The target is ribosomal silencing factor RsfS from Bacteroidota: MNDKTRTLTDAIVRAMQDKKAARIVSLDLGSLDGSICDTFVICNADSTTQVAAIAAGVEEGTVKELGEKPWRVQGLDNALWVAMDYGDVMVHVFQTEMRDFYRLEELWADAPATEYTSEY

The starting nanobody, numbered sequentially like the target, is: EVQLVESGGGVVQPGGSLRLSCAASGFSISDHVVYWYRQAAGIERELIASILILDLTLYVDSVKGRFTISRDNSENTMYLQMNSLRAEDTGLYYCAAAELFSEEPPTYWGQGTLVTVSS

Modelled complex:
Amino acid sequence: MNDKTRTLTDAIVRAMQDKKAARIVSLDLGSLDGSICDTFVICNADSTTQVAAIAAGVEEGTVKELGEKPWRVQGLDNALWVAMDYGDVMVHVFQTEMRDFYRLEELWADAPATEYTSEY
Amino acid sequence: EVQLVESGGGVVQPGGSLRLSCAASGFSISDHVVYWYRQAAGIERELIASILILDLTLYVDSVKGRFTISRDNSENTMYLQMNSLRAEDTGLYYCAAAELFSEEPPTYWGQGTLVTVSS
Repeated sequence: MNDKTRTLTDAIVRAMQDKKAARIVSLDLGSLDGSICDTFVICNADSTTQVAAIAAGVEEGTVKELGEKPWRVQGLDNALWVAMDYGDVMVHVFQTEMRDFYRLEELWADAPATEYTSEY
Repeated sequence: EVQLVESGGGVVQPGGSLRLSCAASGFSISDHVVYWYRQAAGIERELIASILILDLTLYVDSVKGRFTISRDNSENTMYLQMNSLRAEDTGLYYCAAAELFSEEPPTYWGQGTLVTVSS
């Protein structure tokens, strides 16, 4: 993992922690193709209001700390699953029931994962 | 009426290629997460590939670099290109689709198409 990706991931995780996101995990995907995404950062919250707040907090945090904003965002309208694409890093903020339903984590079950403490 | 129909399965030698198709009717695949699963005899069905939000494609390690999932929204069809096939790829291949952005998203399943890799 290069320093830019680590720095961005750390800023995203801090923003998630600040917004009290649950089950914060980063996955090192080690792209075989080397073309799109090296890292996922995943969390959830019980309400769509919290999901939207976390997504906004992530963008605000990465802008304030790094001057980085996502170049694509999808899912913010109903906030059941928000994806934020930073290029090398992709953020996934789920409403809690939706996180397990789409089975994203099964596809990379063997990828190196880092779990982060949720302080609340 | 909602349907997913797989086709393209068959018998192939190790190292060969097959292309599976999955035609959808009764809904638009552009509004769904789409998946391919496979099931070998006596084993639970395993998820092997998906197209997710933002057209993100994901694969399990055992098929990375050999299989490619794709879809053609104008034909309402998704595909699995399988290259460098191995004996362990033998099984029944299912397509599935789960509606995005719904609180209780229905998931639709095909009936499967058989792929046999044998020498």

All structures and effects described here are computed predictions rather than measurements.

Problem: Is the binder swap L52->I harmful or helpful to the complex with the target?

Solution: Helpful, as predicted, and this design becomes the parent, the base for further swaps. Both side chains rest against target W81 and L104 from CDR2, while binder L100 loses touch with target Y102. These contacts do not explain the gain.

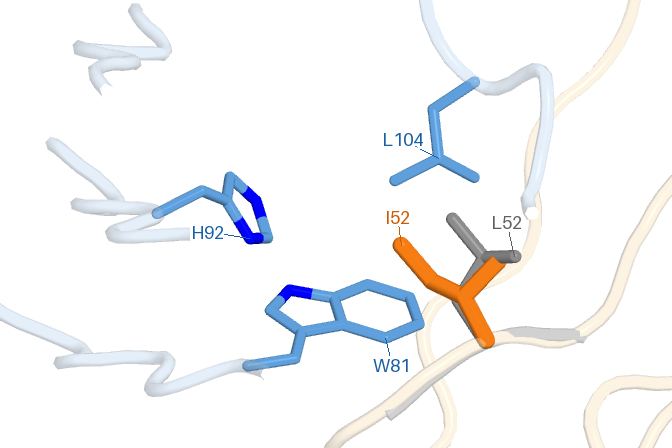
L52->I beside target W81, H92 and L104, with the old side chain gray, the new one orange and target residues blue. Dashes in these pictures mark polar contacts in a single prediction; the text goes by what most predictions agree on, which may be fewer bonds.

Problem: Does the I53->L design bind better or worse than the parent?

Solution: Better; predicted binding improves, and the swap is kept. This CDR2 residue still meets target Q74, W81 and A83, and binder L100 regains target Y102. Leucine's shape may sit more comfortably on these strands.

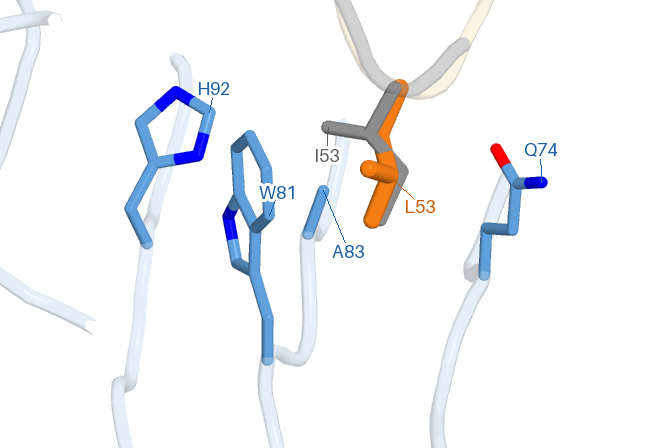
I53->L with target Q74, W81, A83 and H92.

Problem: Would you call L54->F a gain or a loss for binding?

Solution: A predicted loss, so leucine stays. In CDR2, its backbone hydrogen-bonds to target R72 and Q74. Phenylalanine adds contact with target V73 and M90 but forfeits both bonds, suggesting that the ring displaces the loop.

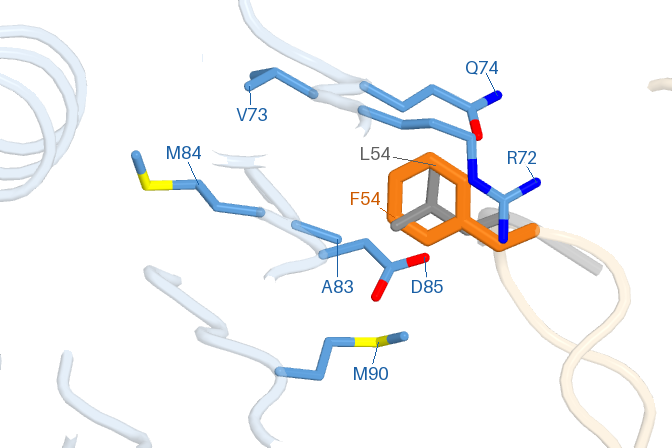
L54->F with target R72, V73, Q74, A83, D85 and M90.

Problem: Is the L100->F design better, worse or the same as the parent?

Solution: Far worse in the prediction, and it is dropped. Leucine in CDR3 bridges target W81 and Y102, whereas phenylalanine reaches only W81. A rigid ring may fit poorly between these two aromatics.

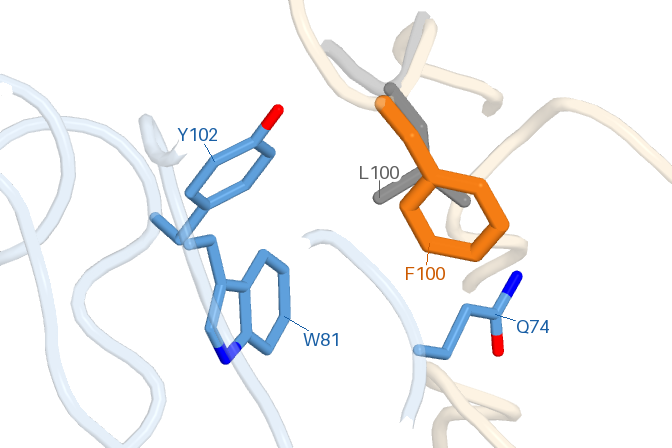
L100->F with target Q74, W81 and Y102.

Problem: Which direction does affinity move with P105->M?

Solution: Downward, as computed, so proline remains. Either CDR3 residue lies against the target's helical M98 and F101, but with methionine the binder's own F101 loses target Q74 and its backbone hydrogen bond to target N78. Proline's stiffness probably helps position the loop.

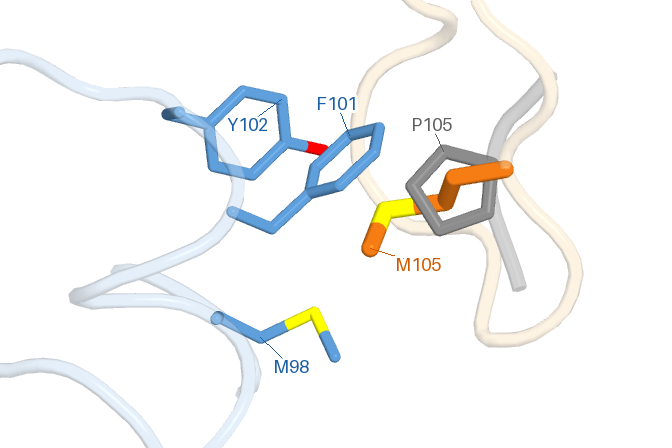
P105->M with target M98, F101 and Y102.

Problem: Is the binder swap F101->M harmful or helpful to the complex?

Solution: Harmful in the model, and the parent stands. The CDR3 phenylalanine covers target Q74, G75 and N78, with a backbone hydrogen bond to N78. Methionine keeps only the packing against N78, so a broad, flat ring seems to suit this surface.

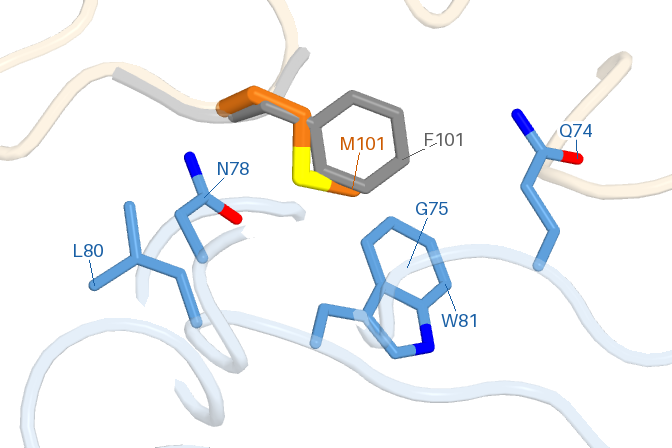
Binder F101->M with target Q74, G75, N78, L80 and W81.

Problem: If I order the L53->G design, should I expect better or worse binding than the parent's?

Solution: Far worse; predicted binding drops sharply, and leucine is retained. Glycine removes the side chain that lies on target Q74, W81 and A83, and the binder can no longer be placed reliably. That packing appears to anchor CDR2.

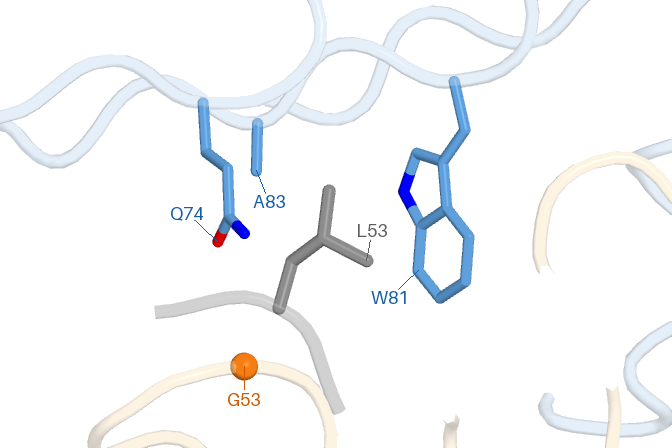
L53->G laid onto the parent's pose, with target Q74, W81 and A83.

Problem: In your view, is L53->W a gain or a loss for binding?

Solution: A large predicted loss, leaving the parent unchanged. No dependable binding arrangement emerges, so the new contacts are unknown. Tryptophan is probably too big for the space leucine fills beside target Q74, W81 and A83.

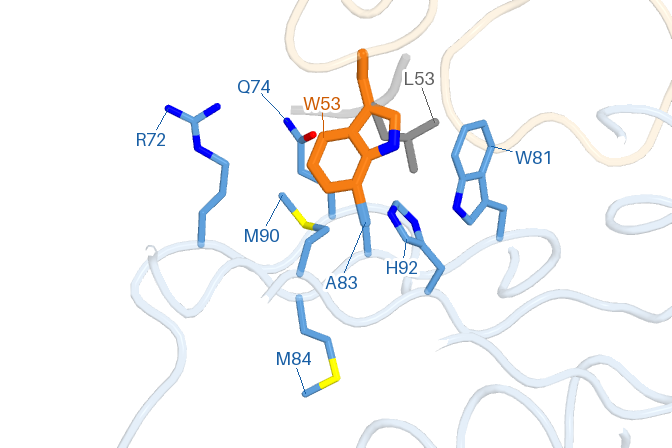
L53->W with target Q74, W81, A83, M90 and H92.

Problem: Is the I52->Y design better, worse or the same for binding?

Solution: Far worse, as modelled, and isoleucine stays. Where the parent nestles against target W81 and L104, this design has no trustworthy docked position. The site likely lacks room for a large ring with a polar tip.

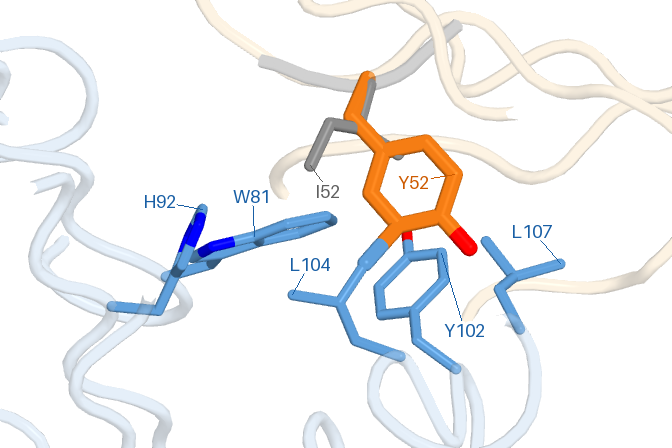
I52->Y with target W81, H92, Y102, L104 and L107.

Problem: Which way does affinity move with L54->A/L56->W?

Solution: Steeply downward in the prediction, so neither CDR2 swap is kept. Alanine gives up leucine's hold on target R72, Q74, A83 and D85, including both backbone hydrogen bonds. Tryptophan extends position 56 from target M90 to I36, C37 and F40. The loss at 54 is a plausible cause, but the two effects cannot be separated.

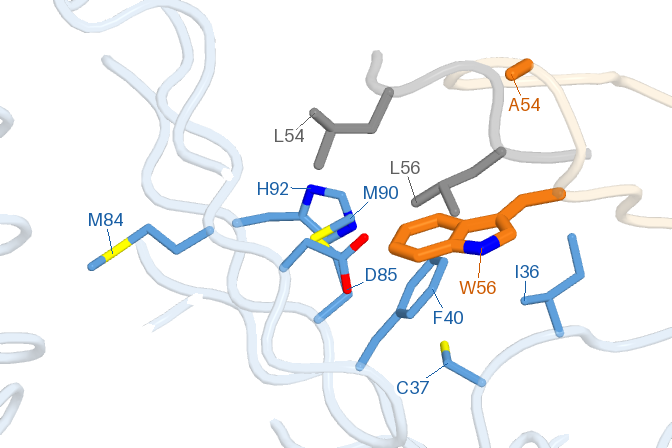
L54->A/L56->W with target I36, C37, F40, D85 and M90.

Problem: Is A98->M/S102->A harmful or helpful to the complex?

Solution: Neither; it is computed to be roughly neutral, and the parent stands. In CDR3, methionine meets target F101 and Y102 just as alanine does, and binder position 102 only grazes the target either way. Binder F101 trades its backbone hydrogen bond with target N78 for one with target Y102, among other shifts that may cancel out.

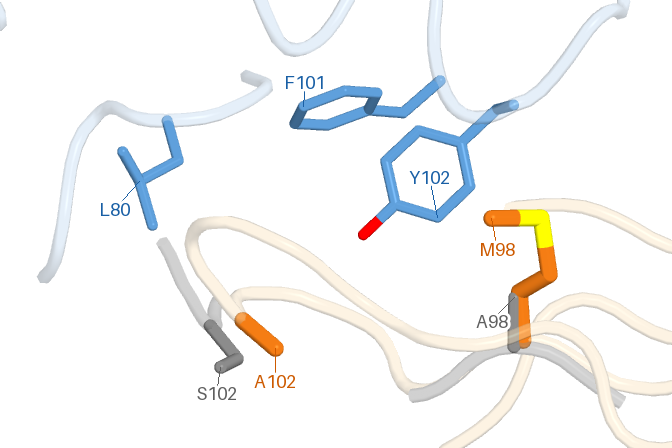
A98->M/S102->A with target L80, F101 and Y102.

Problem: Does the S50->M/S102->V design bind better or worse than the parent?

Solution: Better; modelled binding improves, and both swaps carry forward. Binder S50 in CDR2 scarcely reaches the target's helical L104 and L107, while methionine settles against both. Binder position 102 stays marginal. The added hydrophobic packing is the likelier explanation, although neither swap is tested alone.

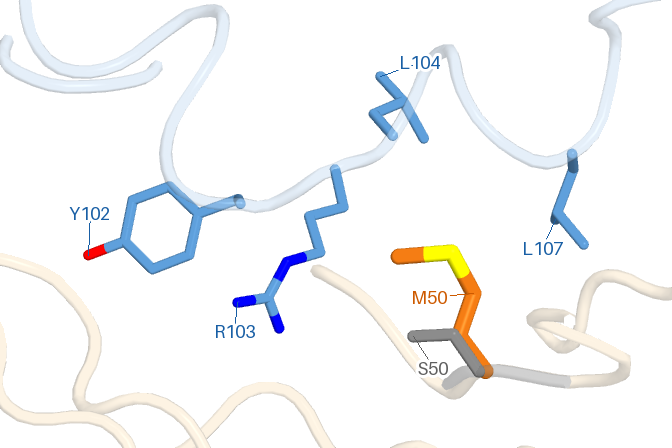
S50->M with target Y102, R103, L104 and L107.

Problem: Would you judge Y35->I a gain or a loss for binding?

Solution: A predicted loss, so tyrosine remains. This CDR1 residue hydrogen-bonds to the backbone of target Y102. Isoleucine, shorter and without a hydroxyl, makes no lasting contact, and binder A98 and L100 also lose Y102. The bond may steady the surrounding packing.

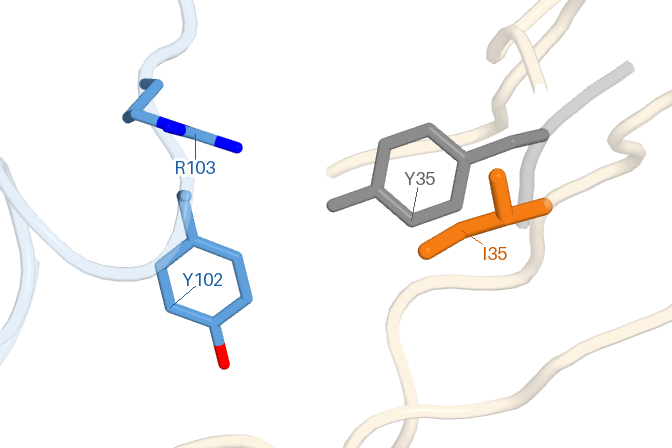
Y35->I with target Y102 and R103.

Problem: Is the P106->E design better, worse or the same as the parent?

Solution: Better, by prediction, and it becomes the parent. Proline here in CDR3 has no consistent target contact, and glutamate merely brushes target F101. Binder F101 recovers its packing on target N78, so the benefit may come indirectly through loop shape.

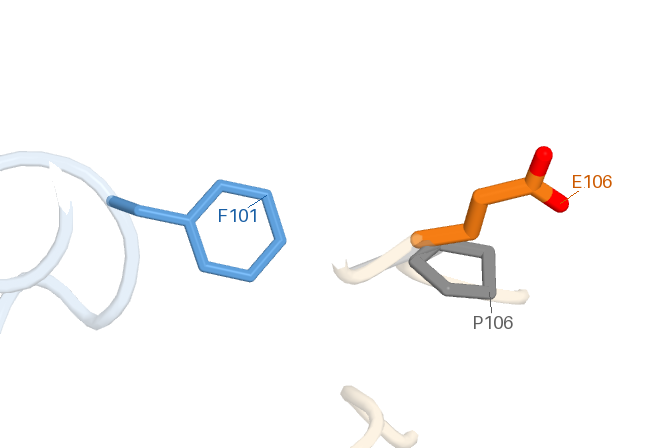
P106->E with target F101.

Problem: Which direction does affinity move with L56->I?

Solution: Nowhere; predicted affinity stays about level, and leucine is retained. Isoleucine keeps target M90 but lets go of target I36, suggesting that this loop contact contributes little.

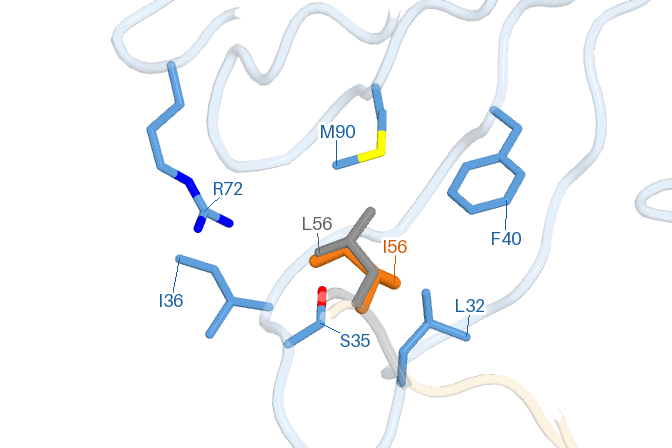
L56->I with target I36, F40 and M90.

Problem: Is L53->D/L56->F harmful or helpful to the complex?

Solution: Very harmful in the model, and both are discarded. Aspartate replaces packing on target Q74, W81 and A83 with a hydrogen bond to Q74. Position 56 moves from target I36 and M90 to C37 and F40, and binder L54 loses its backbone hydrogen bonds. Burying a charge at 53 is probably costly, though either swap could contribute.

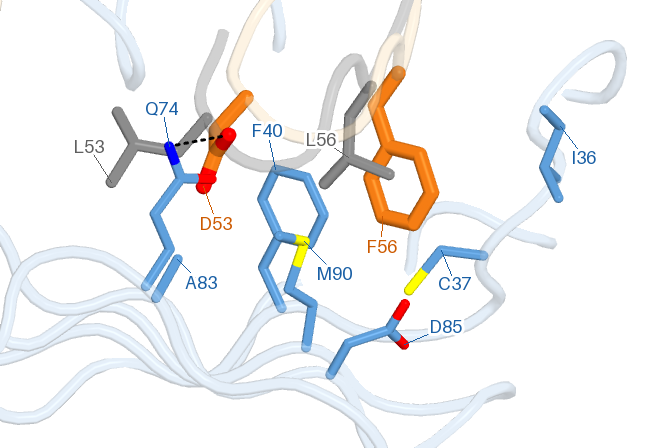
L53->D/L56->F with target I36, C37, F40, Q74, A83 and M90.

Problem: Is A98->L/T107->V a gain or a loss for binding?

Solution: A computed loss, so neither CDR3 swap is adopted. Leucine preserves alanine's contacts with target F101 and Y102, while valine loses threonine's faint touch on target F101. Such small changes do not explain the drop or show which swap causes it.

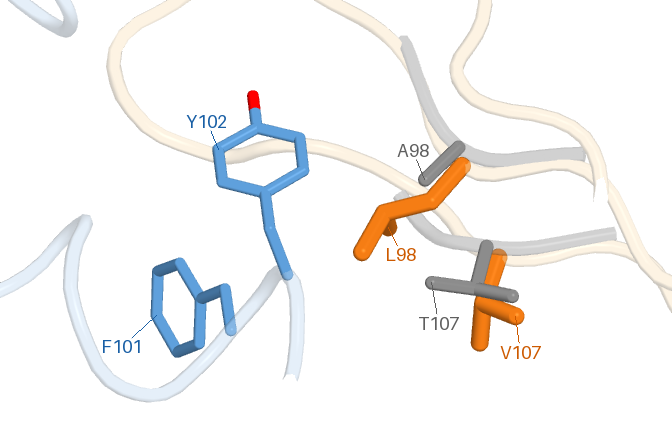
A98->L/T107->V with target F101 and Y102.

The best design overall carries S50->M/L52->I/I53->L/S102->V/P106->E and ranks far above the start, with a confidently predicted interface: EVQLVESGGGVVQPGGSLRLSCAASGFSISDHVVYWYRQAAGIERELIAMIILLDLTLYVDSVKGRFTISRDNSENTMYLQMNSLRAEDTGLYYCAAAELFVEEPETYWGQGTLVTVSS

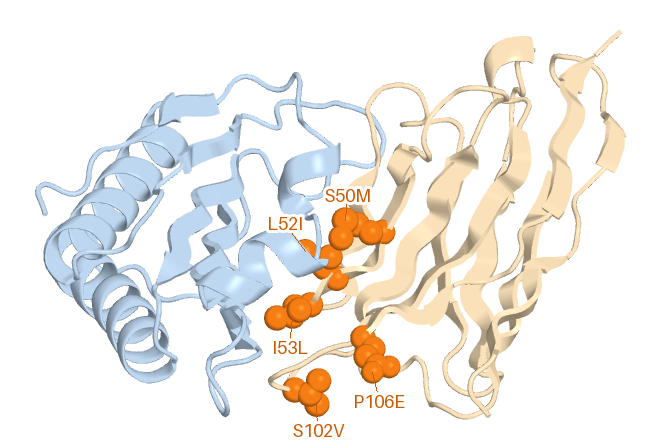
The whole final complex, with the target pale blue, the binder pale orange and side chains that differ from the start as orange spheres.

Against RsfS, the predictions favor medium-sized hydrophobic side chains in CDR2: M50 against target L104 and L107, I52 and L53 around target W81, and L54 with its backbone bonded to target R72 and Q74. Binder position 56 accepts leucine or isoleucine. Around target Y102, they favor the binder's hydrogen-bonding Y35 and aliphatic L100. Elsewhere in CDR3, they prefer an aromatic F101, proline at 105 and glutamate over proline at 106.

The predictions argue against aromatic bulk at binder positions 52, 53, 54 and 100, against glycine and probably a negative charge at 53, and against extra packing that costs the hydrogen bonds made by the binder's backbone.